# Mutating a minibinder against cysteine dioxygenase

The starting design was a 63-residue minibinder that laid its strands across strands and loops of an actinomycete cysteine dioxygenase.

Target sequence: MTVDVPLRPATRTSTRTSTRTSTRTAARADVAVAPAATTSPVPLGADELAALVRSLADRPDVWRPLVQFTEGERWWTRLDAPDGVDVWLLSWLPAQGTEPHDHGDSTAAFTIVAGTLTEVRPDADGRLVPQDFTTGRTQTVATGQIHDVLNVGTEPAVSIHAYSPPLNRMTYYRSTPDGLVPSRTVETTEPEE

Starting binder: MDSYYLKRKTIYLDDGGYYKFIFFIRTNRDDPDTINIKAYIFRFDADNKFLSRKKKKLVFFRR

Predicted structure:
């Protein structure tokens, strides 16, 4: 087992504060992002979001100093983003992950900036298919696409995610032998556990 | 057709440490009584420190 970053015993949990507005953590020297669509309410498409997260990944001076790891729940913070886009920086200790979910009306993209994550998607037959993504890999998530993301490895992972329009709703699914069944829909602007 | 799903479980030990299990579970359409499981088994101590991970493939028969 190879652990690159020491884990700290963190019990910061509740009130991860949906009020943790990213402004506090997004004050990096280079708040500039790709200039696309900054003057328009038109959402960015998947390719534009993928380019945005890749450009941020190439700026470790922006994201690396912000990264923290918390036991229990995933750690996250918001990064500066153009109008019409939400951008999040997330970390994933081993065994941390989400539940199967969609992003409501939003399209998404994410990129791995440290470690490896496993994304799970249903195929055409509804069968959940896992795929590993190592550092440097970028994935897009179409509107309505259900997926799950988790760290089944032995090392911490870090990823950058972008959503457009800004996330305001997520439906979560329960995985059953008969497929994915909707469990709950929440109106939220933040990742949930 | 095949069925596939993801299951998670946590088992606590007497010393406050624990295991977290992540199971990827599949049944084949041609042999629905055979259950294939890929298990990721994570071990933590009482301070929530990650200790180890094992990966196992298991096959069970349902009668």
């Amino acid at each position: 087992m190879t652990v690159d970053v020491p884990l700290r015993p963190a019990t910061r949990t509740s009130t991860r504060t949906s009020t943790r507005t990213s402004t506090r953590t997004a004050a990096r020297a280079d708040v500039a992002v790709a200039p696309a669509a900054t003057t328009s309410p038109v959402p960015l498409g998947a390719d534009e979001l993928a380019a945005l997260v890749r450009s941020l990944a190439d700026r470790p001076d922006v994201w690396r100093p912000l990264v923290q790891f918390t036991e229990g729940e995933r750690w996250w913070t918001r990064l500066d983003a153009p109008d019409g886009v939400d951008v999040w920086l997330l970390s994933w200790l081993p065994a941390q992950g989400t539940e199967p979910h969609d992003h409501g009306d939003s399209t998404a993209a994410f990129t791995i900036v440290a470690g490896t994550l496993t994304e799970v998607r249903p195929d055409a037959d509804g069968r959940l298919v896992p795929q590993d993504f190592t550092t440097g890999r970028t994935q897009t998530v179409a509107t309505g696409q259900i997926h799950d993301v988790l760290n089944v490895g032995t090392e911490p992972a870090v990823s950058i995610h972008a959503y457009s329009p800004p996330l305001n709703r997520m439906t979560y699914y329960r995985s059953t032998p008969d497929g994915l069944v909707p469990s709950r829909t929440v109106e939220t602007t933040e990742p949930e556990e | 057709m095949d069925s596939y799903y993801l299951k998670r479980k946590t088992i606590y030990l007497d010393d406050g440490g624990y295991y977290k299990f992540i199971f990827f579970i599949r049944t084949n359409r041609d042999d629905p009584d055979t259950i294939n499981i890929k298990a990721y088994i994570f071990r933590f101590d009482a301070d929530n420190k990650f200790l180890s991970r094992k990966k196992k493939k298991l096959v069970f028969f349902r009668r």

On the binder's first strand, Y4 lay against target R127 and L128, Y5 and L6 followed the target's S175–P177 segment, and R8 paired with target D148. Binder F24 covered target V120 and P130, while binder Y40, F42, F44 and F50 gathered around the target loops bearing P94, A95, V152 and T154.

Every gain, loss and neutral effect described here is a computational estimate, as is every structure. Each trial mutated the best design so far, the incumbent, and its mutations were kept only if the variant took over that role.

## Trial 1: Y4E+R53I

Binder Y4 rested on target R127 and L128, while binder R53 hydrogen-bonded to the target's V152 backbone and touched T154. Replacing both was predicted to be strongly deleterious. The variant could not be placed reliably, so its contacts offered no explanation, although isoleucine cannot make arginine's side-chain hydrogen bond.

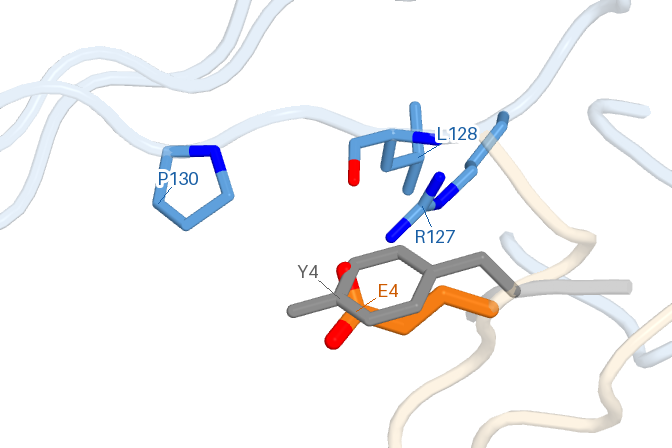
Y4E is overlaid on the earlier pose, with the old side chain gray, the new one orange and target R127, L128 and P130 blue. Only one of the repeated predictions is pictured each time, with dashes for its possible hydrogen bonds; the text follows the consensus of the predictions, so the two can differ.

## Trial 2: D2N+L6V

Binder D2 only grazed target R127, and L6 made a backbone hydrogen bond to target S175. The predicted effect was neutral, and the starting design stayed. N2 remained peripheral, while V6 merely brushed S175, suggesting some tolerance for looser contact there.

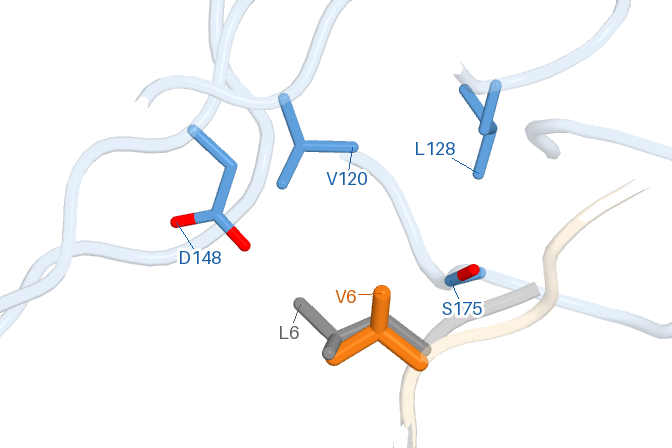
L6V is shown with target V120, L128, D148 and S175.

## Trial 3: Y5I+F44V

The binder's Y5 lay along target S175, T176 and P177, and its F44 covered target A95. These mutations were predicted to be highly deleterious. I5 scarcely reached S175, V44 had no lasting contact, and the hydrogen bonds from binder S3 and L6 disappeared. The shorter, branched side chains probably could not span the gaps the rings had filled.

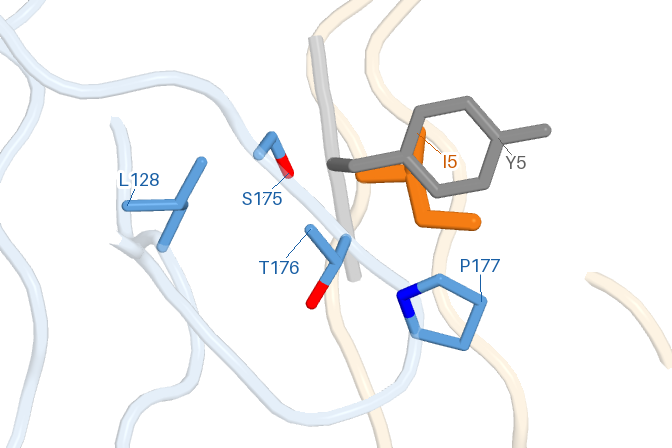
Y5I appears beside target L128, S175, T176 and P177.

## Trial 4: F24W+R53L

Binder F24 sat on target V120 and P130, and binder R53 bonded to the target's V152 backbone. A large deleterious effect was predicted. W24 kept the same partners, whereas L53 touched target G153 and T154 without the hydrogen bond. Both variants lacking R53 fared badly, hinting that this bond mattered, though neither isolated it.

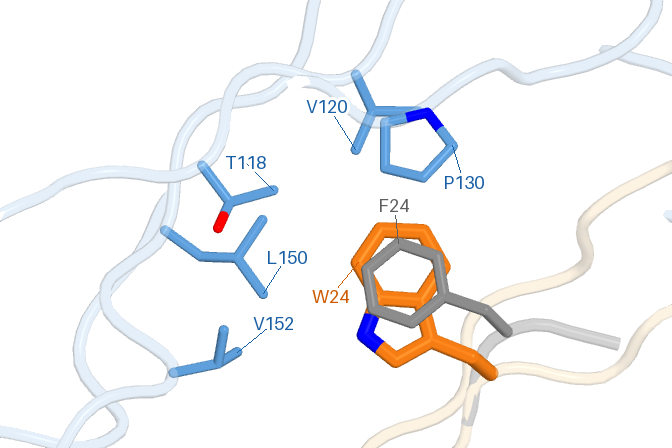
F24W is drawn among target T118, V120, P130, L150 and V152.

## Trial 5: Y4D+T27I

Binder Y4 leaned on target R127 and L128, whereas T27 had no consistent partner. The pair was predicted to be beneficial, and this variant became the incumbent.

D4 formed a salt bridge with R127, which I27 only skimmed. Nearby, binder S3 traded its hydrogen bond to target P177 for a backbone-to-backbone bond with target L128, and binder L6 settled against L128. Charge pairing and this strand-like contact plausibly explained the gain, but the mutations were not tested separately.

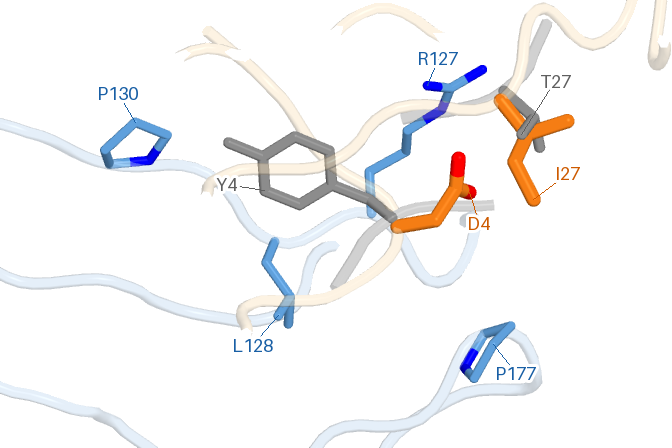
Y4D+T27I is shown with target R127, L128, P130 and P177.

## Trial 6: D4T+F50I

Binder D4 held the salt bridge to target R127, and binder F50 spanned target P94 and T154. The prediction for this change was strongly deleterious. T4 touched R127 and L128 without pairing charges, I50 reached only P94, and binder S3 returned to target P177. Losing either the charge or the ring could have been responsible.

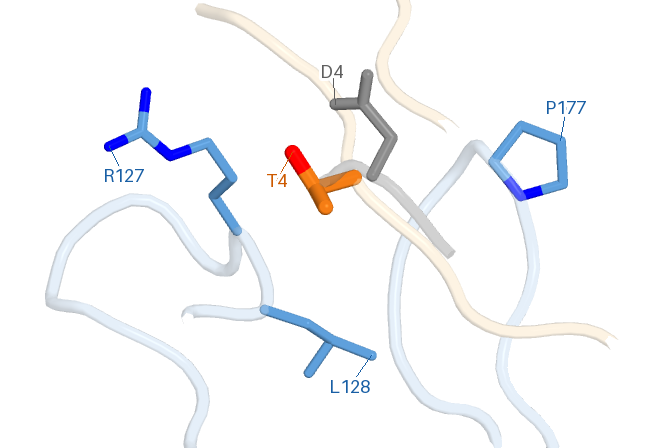
D4T appears with target R127, L128 and P177.

## Trial 7: R8K+F50W

The binder's R8 engaged target D148 and the T98 backbone, while its F50 lay on target P94 and T154. Together the substitutions were predicted to be deleterious. Both new residues preserved those contacts, but binder S3 lost its bond to target L128, and the salt bridge to target R127 passed from binder D4 to D2. The cost may therefore have been indirect.

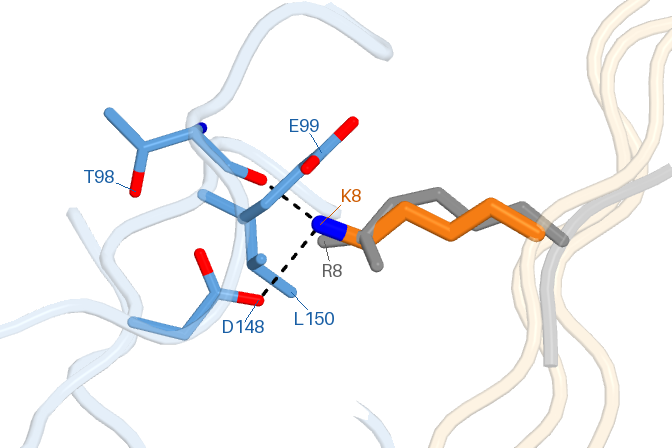
R8K is drawn with target T98, E99, D148 and L150.

## Trial 8: L6F+R26P

Binder L6 touched target L128 and bonded through its backbone to S175; binder R26 lay against the similarly charged target R127. This combination was predicted to be severely deleterious. No dependable binding pose emerged. Proline may have disrupted the binder's second strand by removing a backbone hydrogen-bond donor, or phenylalanine may have crowded the interface.

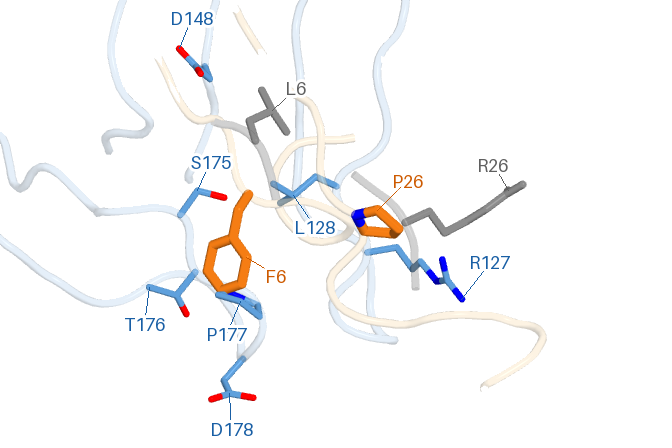
L6F+R26P is superimposed on the earlier pose near target R127, L128, D148 and S175–D178.

## Trial 9: L6I+R26Q

The same binder positions changed again, L6 beside target L128 and S175, and R26 beside target R127. Here the computed effect was neutral, leaving the incumbent in place. I6 kept leucine's contacts and added target V120, while Q26 removed the like-charge pairing and hardly met R127. The contacts did not explain why these apparent improvements brought no gain.

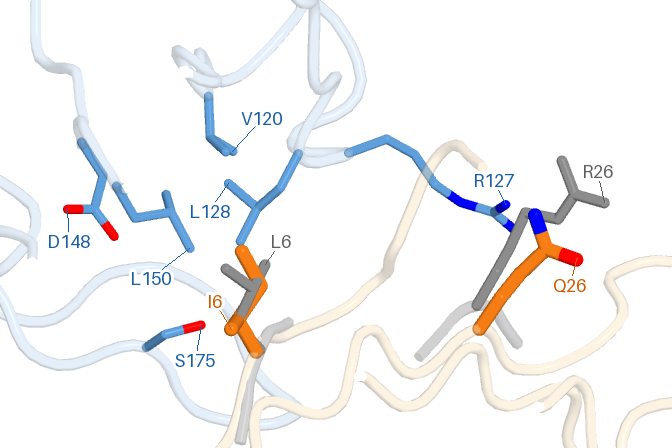
L6I+R26Q is shown with target V120, R127, L128, D148, L150 and S175.

## Trial 10: N28D+F42N

Binder N28 had no persistent target contact, while F42 nestled among target P94, A95 and V152. Mutating them was predicted to be strongly deleterious. The binder's placement became uncertain. A small polar amide would probably suit that nonpolar patch poorly, although the added charge at binder position 28 could also have contributed.

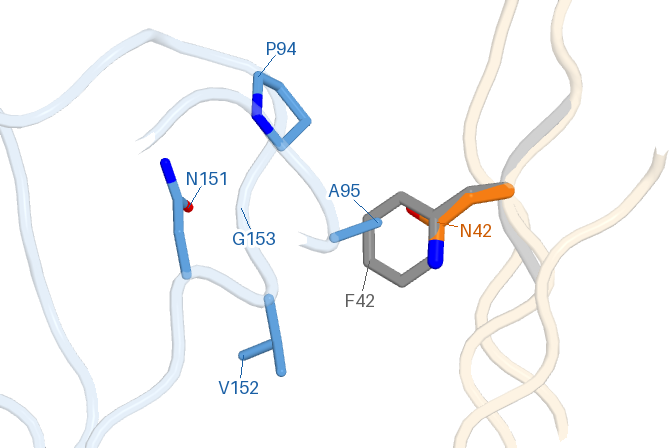
F42N is overlaid on the earlier pose beside target P94, A95, N151, V152 and G153.

## Trial 11: S3G+R29K

Binder S3 paired backbones with target L128, and binder R29 hydrogen-bonded to the target's D125 backbone while lying against R127. A deleterious effect was predicted. G3 retained only a glancing contact with target P177, K29 had no stable partner, and binder L6 left L128. Glycine's flexibility may have loosened the strand, and lysine may have lacked arginine's hydrogen-bonding geometry.

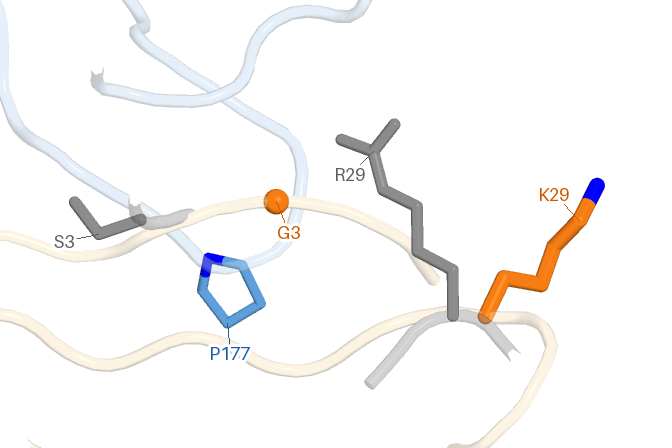
S3G+R29K is shown near target P177, with the old binder laid onto the new pose.

## Trial 12: D47N+F50Y

In a binder loop, D47 brushed target E71 and F50 rested on target P94 and T154. These mutations were predicted to be neutral and were not kept. Both replacements reproduced the earlier contacts, suggesting that tyrosine's ring could serve much as phenylalanine's had.

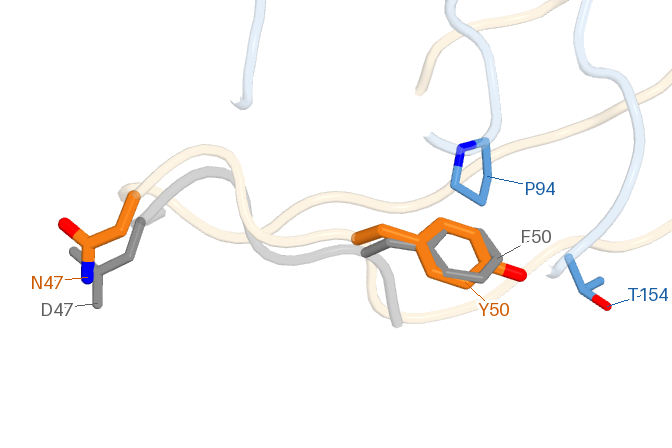
D47N+F50Y appears with target P94 and T154.

## Trial 13: N36Y+N48G

N36, on the binder's third strand, made no regular target contact, while its loop residue N48 lay against target E71. The change was predicted to be beneficial, and both mutations joined Y4D+T27I in the incumbent.

Y36 found no steady partner either, and G48 only grazed E71, so the contacts did not account for the gain. Tyrosine might have favored the strand, or glycine eased the turn, but both ideas were conjecture.

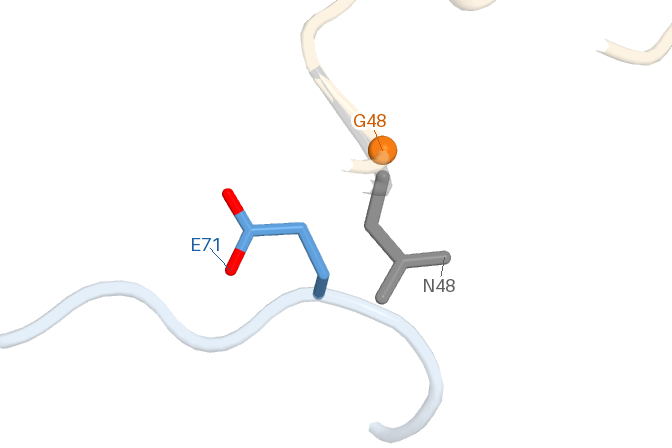
N48G is drawn beside target E71.

## Trial 14: M1Y+F24M

Binder M1 lightly touched target L128 and P130, while F24 now covered target V120, P130 and L150. The pair was predicted to be deleterious. Y1 stayed marginal, and M24 kept only faint contact with L150. A flexible methionine probably covered this hydrophobic patch less well than the phenyl ring.

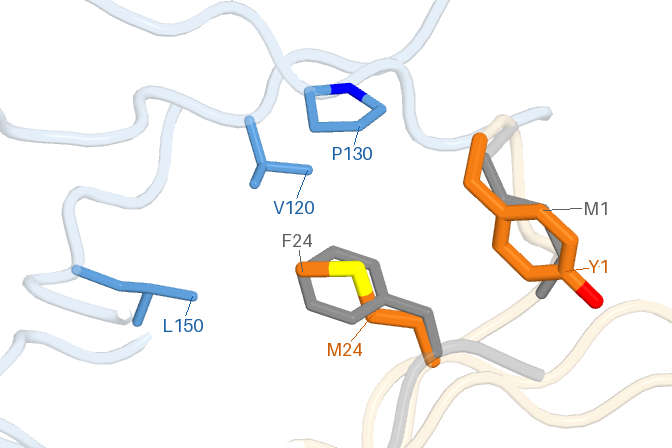
M1Y+F24M is shown with target V120, P130 and L150.

## Trial 15: D2I+L6I

Binder D2 touched target V129 close to the like-charged D123, and binder L6 contacted target L128 and S175. The prediction was neutral, so the incumbent stood. I2 lay against target R127 and V129, and I6 again reached target V120, but binder F24 lost that contact. The gains and losses may have cancelled.

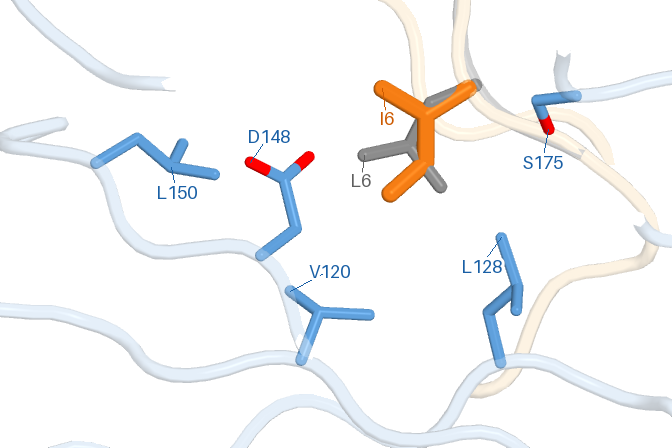
L6I appears among target V120, L128, D148, L150 and S175.

## Trial 16: R29K+F42S

The binder's R29 bonded to the target's D125 backbone, and its F42 bridged target P94, A95 and V152. Their replacement was predicted to be severely deleterious. The complex could not be modelled with confidence. R29K had appeared with a smaller penalty in trial 11, whereas both variants lacking F42 lost a reliable pose, pointing tentatively to the missing ring.

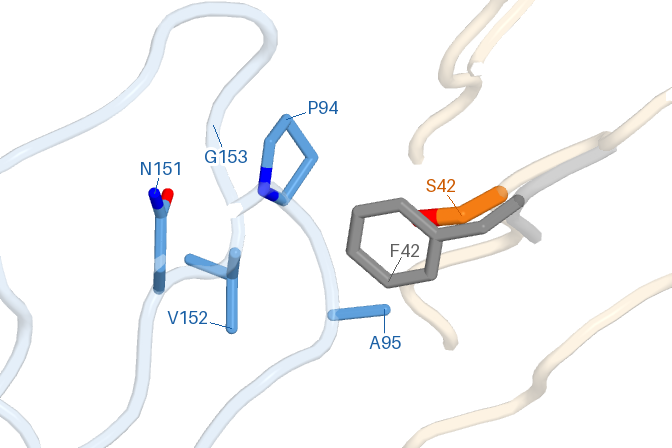
F42S is superimposed on the earlier pose with target P94, A95, N151, V152 and G153.

## Trial 17: D2S+F44Y

Binder D2 sat by target D123 and V129, and binder F44 rested on target A95. The computed effect was deleterious. S2 shifted to target R127, while Y44 exchanged the A95 contact for a hydrogen bond to the target's P94 backbone. That bond may not have repaid the lost packing and the cost of stripping water from the hydroxyl, though serine's share was unresolved.

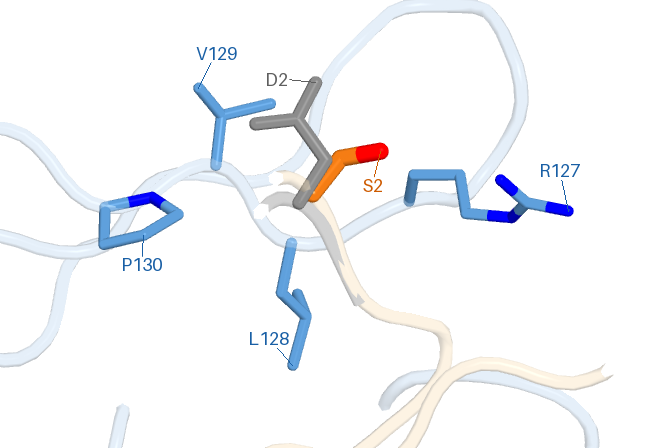
D2S is shown with target R127, L128, V129 and P130, with the old binder laid onto the new pose.

## Trial 18: D2W+S3I

Binder D2 contacted target V129, next to the backbone bond between binder S3 and target L128. Changing both was predicted to be deleterious. W2 hardly reached target R127, I3 lay against target P177 instead of bonding to L128, and binder R29 lost its hold on target D125 and R127. The added bulk probably displaced the start of the strand.

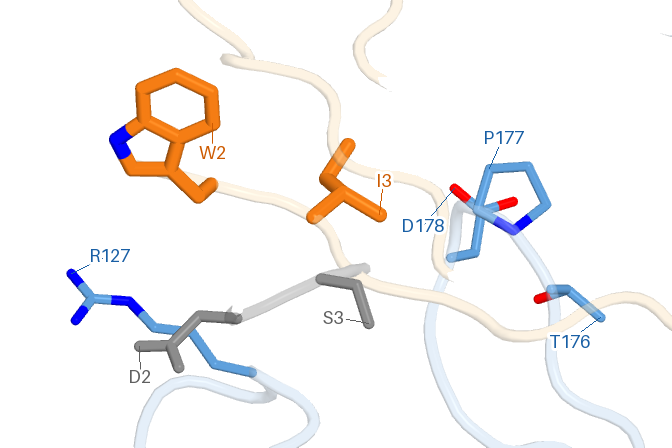
D2W+S3I appears near target R127, T176, P177 and D178, with the old binder overlaid on the new pose.

## The final design

The best design came from trial 13 and carried Y4D+T27I+N36Y+N48G. Together these mutations were predicted to be strongly beneficial relative to the start, and the interface was modelled with confidence.

Final binder: MDSDYLKRKTIYLDDGGYYKFIFFIRINRDDPDTIYIKAYIFRFDADGKFLSRKKKKLVFFRR

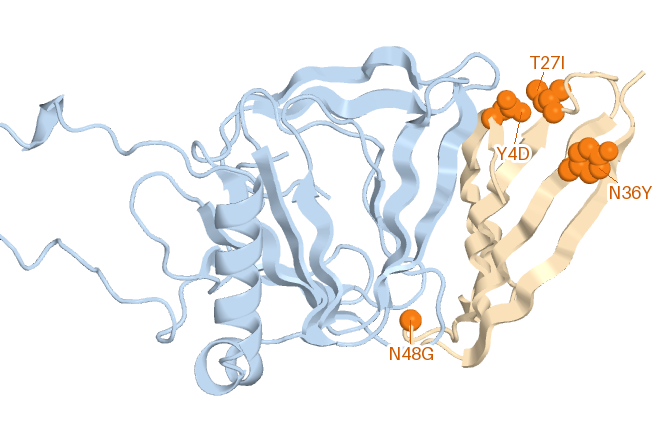
The whole final complex is shown with the target pale blue, the binder pale orange and the side chains that differ from the start as orange spheres.

## What this target wants from a binder

Because mutations came in pairs, preferences at single positions remain inferences. Along the binder's first strand, the predictions favored aspartate at 4 facing target R127, and serine at 3 with its backbone paired to target L128. Negative charge alone was no guarantee, since glutamate at 4 fared badly alongside R53I. They also favored tyrosine at 5 along target S175–P177, an aliphatic residue at 6, and arginine at 8 opposite target D148.

For the nonpolar patches, the predictions favored rings: binder F24 over target V120, P130 and L150, binder F42 among target P94, A95 and V152, and binder F44 on A95. Phenylalanine or tyrosine suited binder position 50. Binder R29 and R53 supplied hydrogen bonds to the target backbone at D125 and V152.

The predictions argued against shrinking those rings, enlarging position 24 or 50 to tryptophan, putting proline into the second strand, or disturbing the backbone pairing at position 3. Variants that removed like-charge contacts at binder position 2 or 26 brought no predicted gain.